Biochemist: The target is a DNA-binding helix-turn-helix protein from Coriobacteriaceae.

Target sequence: MEKKERRLRLGRNIKARRIEAGHSMRQFAAMVGTSHNYLWEIETGRVSVGFDILCVIADSLGVRVRDLVDF

Starting antibody Fv: VH: QVQLVQSGAEVKETGESLNISCKVSGNSITKYIISWVRQMPGNGLEWMGRIEPKVSYINYRPSFQGHVTISADKSTSTAYLQWRSLKASDTAMYYCAREQRLLVRGVLSGRAITIWGQGTMVTVSS VL: EIVMTQSPLTLPVTPGAPASISCRSSQSVSDDDDDDDLDWYLQKPGQSPQLLIYLVSNRFSGVPDRFSGSGSGTDFTLKISRVEAEDVGVYYCMQDFPTKDFGQGTRLEIK

Structure prediction before any mutation:
Amino acid sequence: MEKKERRLRLGRNIKARRIEAGHSMRQFAAMVGTSHNYLWEIETGRVSVGFDILCVIADSLGVRVRDLVDF
Amino acid sequence: QVQLVQSGAEVKETGESLNISCKVSGNSITKYIISWVRQMPGNGLEWMGRIEPKVSYINYRPSFQGHVTISADKSTSTAYLQWRSLKASDTAMYYCAREQRLLVRGVLSGRAITIWGQGTMVTVSS
Amino acid sequence: EIVMTQSPLTLPVTPGAPASISCRSSQSVSDDDDDDDLDWYLQKPGQSPQLLIYLVSNRFSGVPDRFSGSGSGTDFTLKISRVEAEDVGVYYCMQDFPTKDFGQGTRLEIK
């Protein structure tokens, strides 16, 4: 799996869980402590997300990191 | 009270390096997003890029990527804009600017630039 | 990058008269939440810019209520109901999704 495909899959997983939890992008970015601009880039696979922020994302969604990184 | 205090005016020659600074007073820089904005003489505002120090996220306007480096030092609460090799076209006023969450119908879901530094004039002679 | 086009570029106004500044984007500035991430700034002569309006229509703290913003999608407007001498300067729209792009500016003058 190429790195672009990994980033896209992770981003889609994060977005799906966020929507399932009923959070807008601006609301969730505030919960995580980042900008909606950075969250958008994560969810669309445009950046390599940092491990620490990934952990905060998982915590905020009530899931494990392995539930987001399912590959 | 939060302020952005920029380093003083610079007069340089083409090919020289430069590092200008933006010190955040009153709070840690990790609480903010800092943008750099260029204003060439007689011209409008041009966003160059931003840094979110808390998450180590740096985002550049494509035309500036590779030409400038944006960074921050958390221990001194200072953001930096750096050139390895100045061009005459780098002559401009440079602002640092701080983003802040803002209320939208009673909820802190908005975000905009609310505080600007005083500007650093950079003059590059050939 | 999104190109932000303002009109007019120069706006001479009689004191007390209304003023209207248009900002058009080359593509929609709406984010996934259907929010239009469009701000307005004023740069008075010799000063750093200052925020007027954020997210299309929300006035920043301390901005007089004679300033209002409206629009959606690609077309946005800043209105000043009664122009005062202190309103002289250059007005910029800016979109911030996913990157920041300023309009070229509108210079408001008292005639």

Structural biologist: All structures and outcomes here come from computation, not from experimental measurement.

Biochemist: Numbering each chain sequentially, with H: and L: for the antibody's heavy and light chains and no prefix for the target, what does L:F97Y do?

Structural biologist: It performs about like the starting design, which remains the baseline. In CDR-L3, phenylalanine rests against target M25, H36 and W40, while the more polar tyrosine keeps only W40. New hydrogen bonds from L:D96 to H36 and N37 may offset that loss.

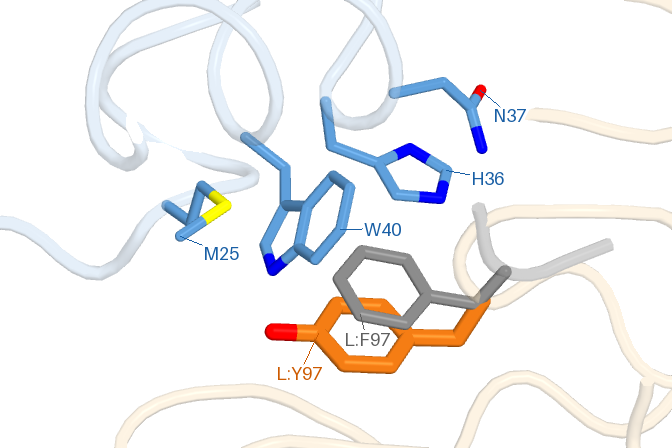
L:F97Y beside target M25, H36, N37 and W40, with the old side chain gray, the new one orange and target residues blue. Only one of the repeated predictions is pictured each time, with dashes for its possible hydrogen bonds; the text follows the consensus of the predictions, so the two can differ.

Biochemist: What about H:Y57A/L:D37N?

Structural biologist: That mutant underperforms in silico. H:Y57 in CDR-H2 lies against Y38 and hydrogen-bonds to E41, while L:D37 in CDR-L1 forms a salt bridge with R26 and a hydrogen bond with H36. Losing either the ring or the charge could hurt, but the mutant cannot be placed reliably.

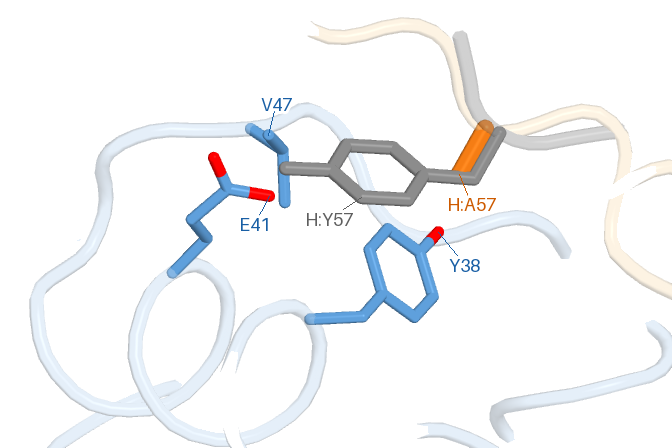
H:Y57A with target Y38, E41 and V47.

Biochemist: And H:I33Y?

Structural biologist: It underperforms too. This CDR-H1 isoleucine sits against S35. Tyrosine may be too bulky there, though there is no dependable model of the complex to confirm it.

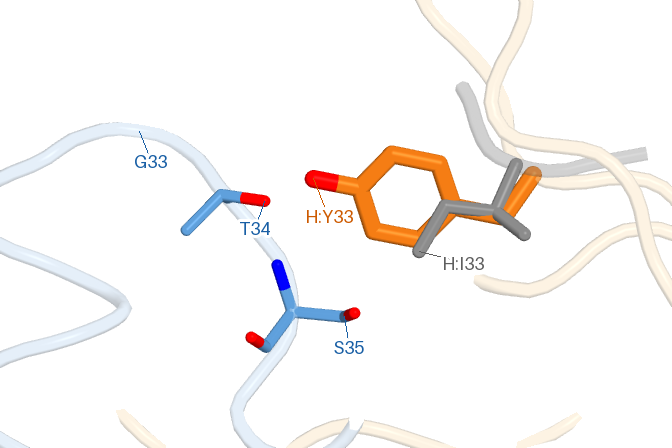
H:I33Y with target G33, T34 and S35.

Biochemist: How does H:R101G/L:D96L fare?

Structural biologist: The baseline outperforms it. H:R101 in CDR-H3 contacts A30 and hydrogen-bonds to the T34 backbone, and L:D96 in CDR-L3 grazes H36 and N37. The mutant's contacts are uncertain. Glycine might loosen its loop, or leucine might suit those polar neighbors poorly.

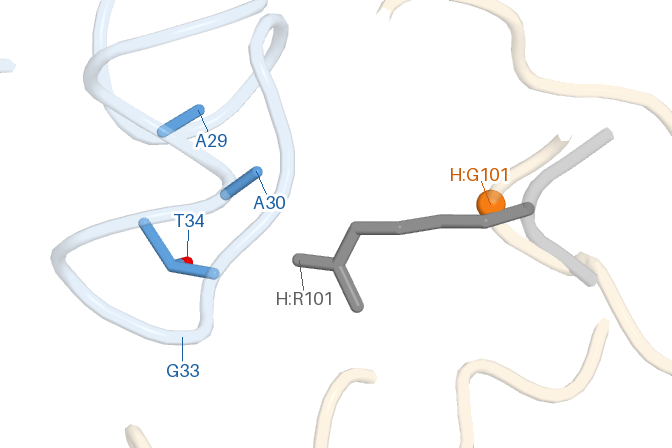
H:R101G with target A29, A30, G33 and T34.

Biochemist: What happens with L:P98L?

Structural biologist: It comes out about level and is not kept. Leucine preserves this CDR-L3 position's contact with W40 but loses its backbone hydrogen bond to N37. The backbone of L:F97 picks up N37 instead, which may compensate.

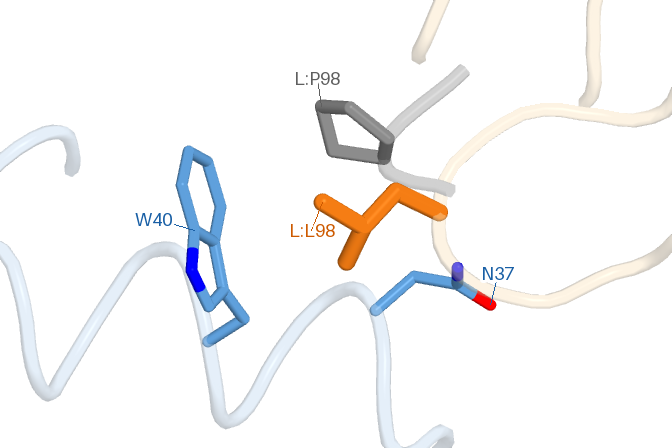
L:P98L with target N37 and W40.

Biochemist: And H:R101E/H:L102I?

Structural biologist: Again, performance hardly changes. Glutamate only brushes A30 and T34, and neither residue at H:102 engages the target consistently. H:R111 gains contact with S35. Since reversing the charge is tolerated, a positive residue at H:101 appears unnecessary.

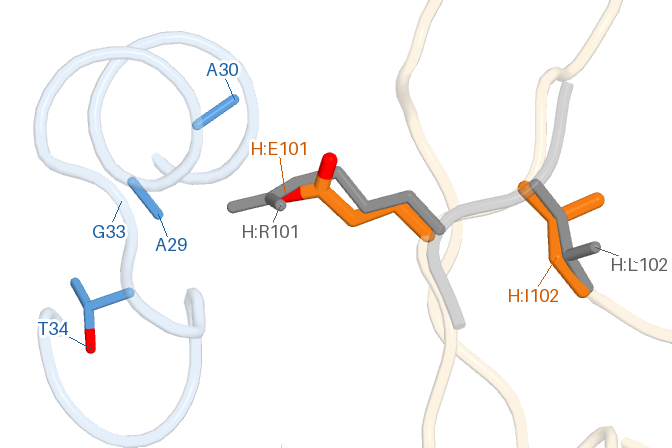
H:R101E/H:L102I with target A29, A30, G33 and T34.

Biochemist: What does H:R101W do?

Structural biologist: It roughly matches the baseline, still the starting design. Tryptophan covers A29 and A30 but gives up the hydrogen bond to the T34 backbone, and H:R111 again meets S35. The position seems to accept quite different side chains.

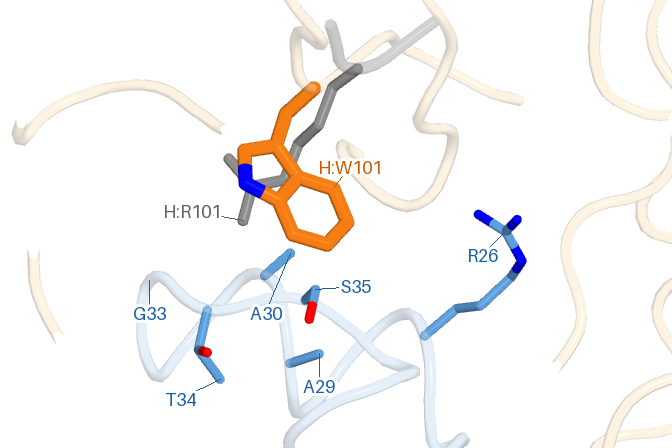
H:R101W with target A29, A30, T34 and S35.

Biochemist: How about H:E52Q/L:P98T?

Structural biologist: It underperforms by a wide margin. H:E52 in CDR-H2 hydrogen-bonds to T34 and S35, including the S35 backbone, and L:P98 contacts N37 and W40. No trustworthy arrangement emerges for the mutant. I suspect the lost carboxylate, a good acceptor for hydroxyl and backbone NH groups, because L:98 tolerates leucine. Still, threonine could contribute.

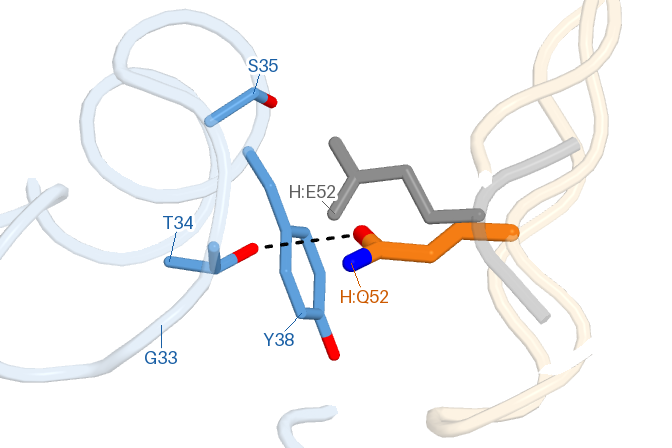
H:E52Q with target T34, S35 and Y38.

Biochemist: And H:R101Y/L:P98R?

Structural biologist: This mutant outperforms in silico and becomes the baseline. Tyrosine preserves the A30 contact and the bond to the T34 backbone. Arginine lies against W40, as suits a cation beside an aromatic ring, though the bond to N37 goes.

Elsewhere, H:S109 reaches Q27, H:R111 hydrogen-bonds to H36 and L:D34 meets R26, while L:D31 loses its salt bridge to R26. The gain may come from this rearrangement, and neither substitution can take sole credit.

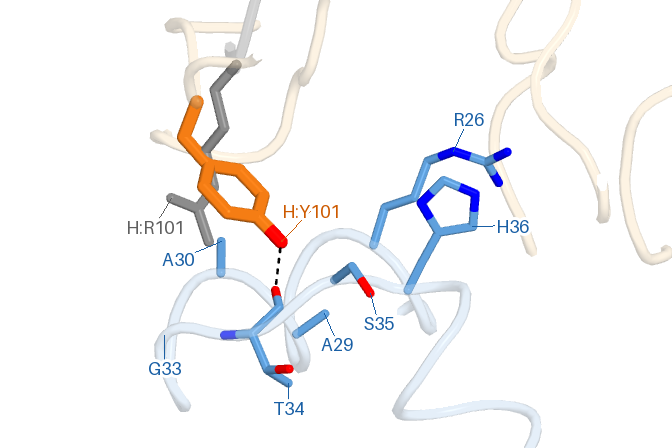
H:R101Y with target R26, A30, T34 and H36.

Biochemist: On that baseline, what does L:D96S do?

Structural biologist: It underperforms. The aspartate now hydrogen-bonds to N37 and, through its own backbone, to R26 and H36. Serine makes no lasting contact, and H:R50 also loses its bond to N37. Aspartate probably helps organize this polar network.

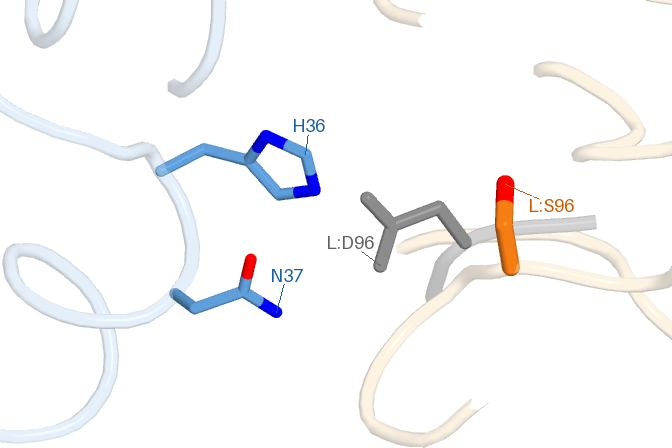
L:D96S with target H36 and N37.

Biochemist: What about H:V55D/L:D96S?

Structural biologist: The baseline outperforms it by far. H:V55 in CDR-H2 nestles against Y38 and I53, where a charge would plausibly be costly to bury. The mutant's geometry is unresolved, but the drop exceeds that of L:D96S alone, implicating H:V55D.

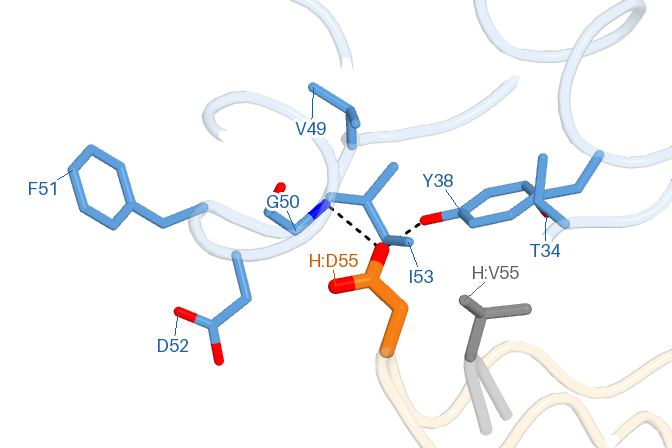
H:V55D with target Y38, D52 and I53.

Biochemist: And H:E52D/L:D96S?

Structural biologist: It underperforms severely, again beyond L:D96S alone. Aspartate keeps the charge but is one methylene shorter, so it may fail to reach T34 and S35 as glutamate does. With no credible placement for the mutant, that remains an inference.

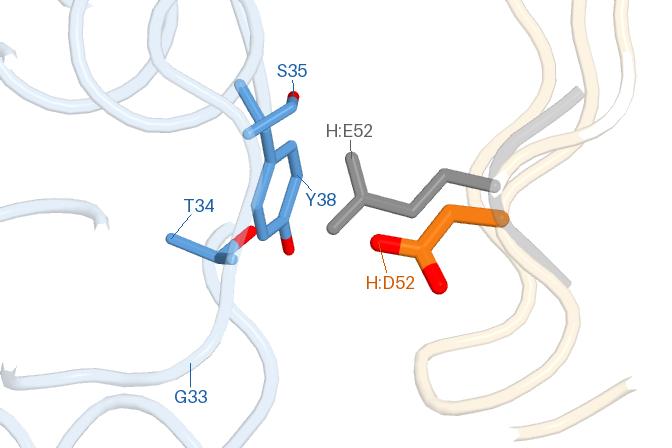
H:E52D with target T34, S35 and Y38.

Biochemist: How does H:K54R compare?

Structural biologist: It is essentially a tie, so lysine stays. In CDR-H2, lysine only skims V32 and G33, whereas arginine hydrogen-bonds to both backbones. The contacts don't explain why this brings no benefit.

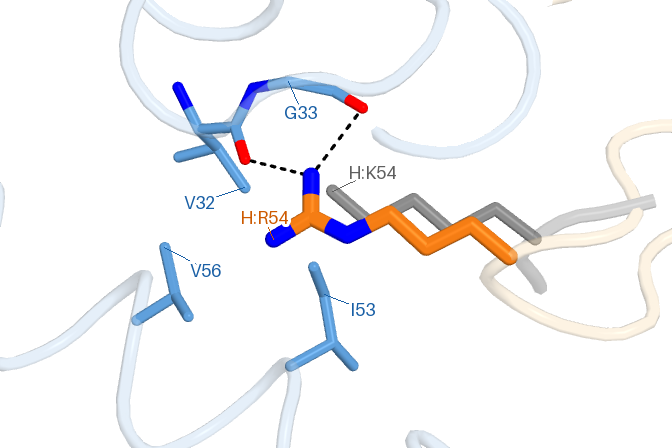
H:K54R with target V32 and G33.

Biochemist: What happens with L:V29D?

Structural biologist: It outperforms the baseline and is carried forward. Valine in CDR-L1 scarcely reaches R26, but aspartate forms a salt bridge with it, so complementary charge is a likely reason. Along the same loop, L:D33 and L:D34 gain contacts with M25, and L:D35 hydrogen-bonds to S24.

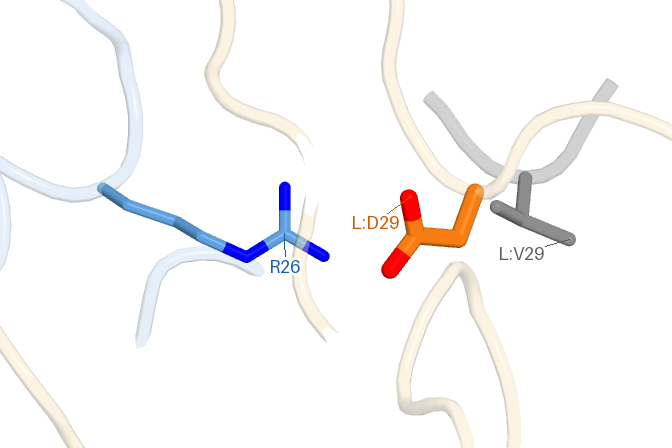
L:V29D with target R26.

Biochemist: And H:V55Y/H:Y101L?

Structural biologist: The pair outperforms in silico, and both are kept. In the baseline, H:V55 contacts only Y38. Tyrosine instead spreads across V32, T34, D52, I53 and V56 and hydrogen-bonds to the V32 backbone, fitting a largely nonpolar patch with polar edges.

Leucine at H:101 retains A30 but lets go of T34, and H:Y57 replaces H:R50 in bonding to N37. The new tyrosine looks like the source of the gain, but no mutant isolates it.

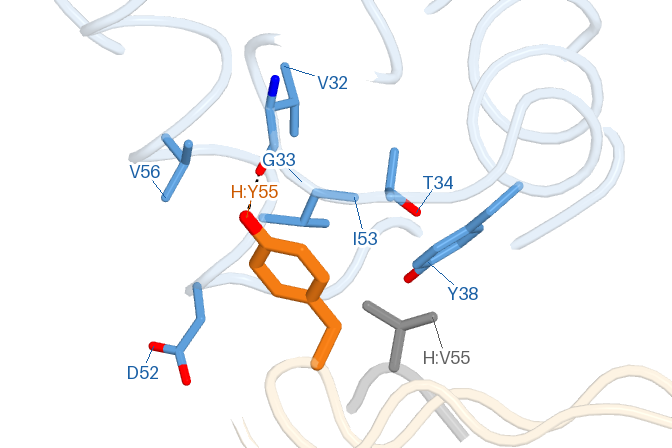
H:V55Y with target V32, T34, Y38, D52, I53 and V56.

Biochemist: Which design is best overall?

Structural biologist: That one, which far outperforms the start in silico and has a confidently predicted interface. Relative to the start, it carries H:V55Y/H:R101L/L:V29D/L:P98R.

Its sequence: VH: QVQLVQSGAEVKETGESLNISCKVSGNSITKYIISWVRQMPGNGLEWMGRIEPKYSYINYRPSFQGHVTISADKSTSTAYLQWRSLKASDTAMYYCAREQLLLVRGVLSGRAITIWGQGTMVTVSS VL: EIVMTQSPLTLPVTPGAPASISCRSSQSDSDDDDDDDLDWYLQKPGQSPQLLIYLVSNRFSGVPDRFSGSGSGTDFTLKISRVEAEDVGVYYCMQDFRTKDFGQGTRLEIK

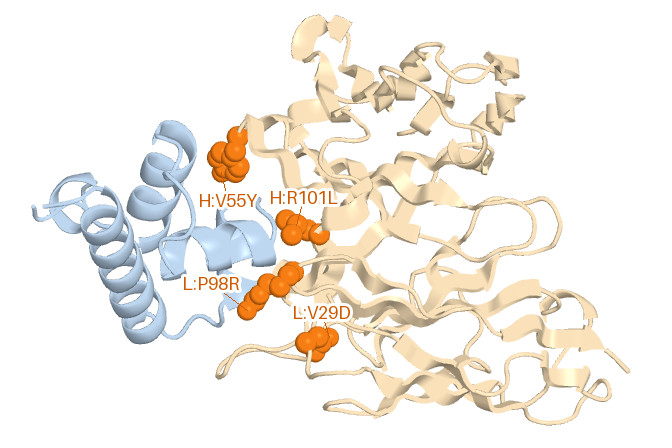
The whole final complex, with the target pale blue, the binder pale orange and side chains that differ from the start as orange spheres.

Biochemist: So what does this target want from a binder?

Structural biologist: In CDR-H2, the predictions favor glutamate at H:52 to hydrogen-bond with T34 and S35, tyrosine at H:55 over V32, I53 and V56, and tyrosine at H:57 against N37, Y38 and E41. On the light chain, they favor aspartates around R26, including L:D29 and L:D37, although in the final model L:D29 bonds through its backbone and L:D37 supplies the salt bridge. Aspartate is also preferred at L:96. There is more freedom at H:101 and L:98, where leucine and arginine end up covering A30 and W40.

The predictions argue against tyrosine at H:33, serine at L:96, a negative charge at H:55 and a shorter acid at H:52. With less certainty, because the substitutions come only in pairs, they also discourage neutralizing H:E52 or L:D37, removing the ring at H:57 and putting glycine at H:101.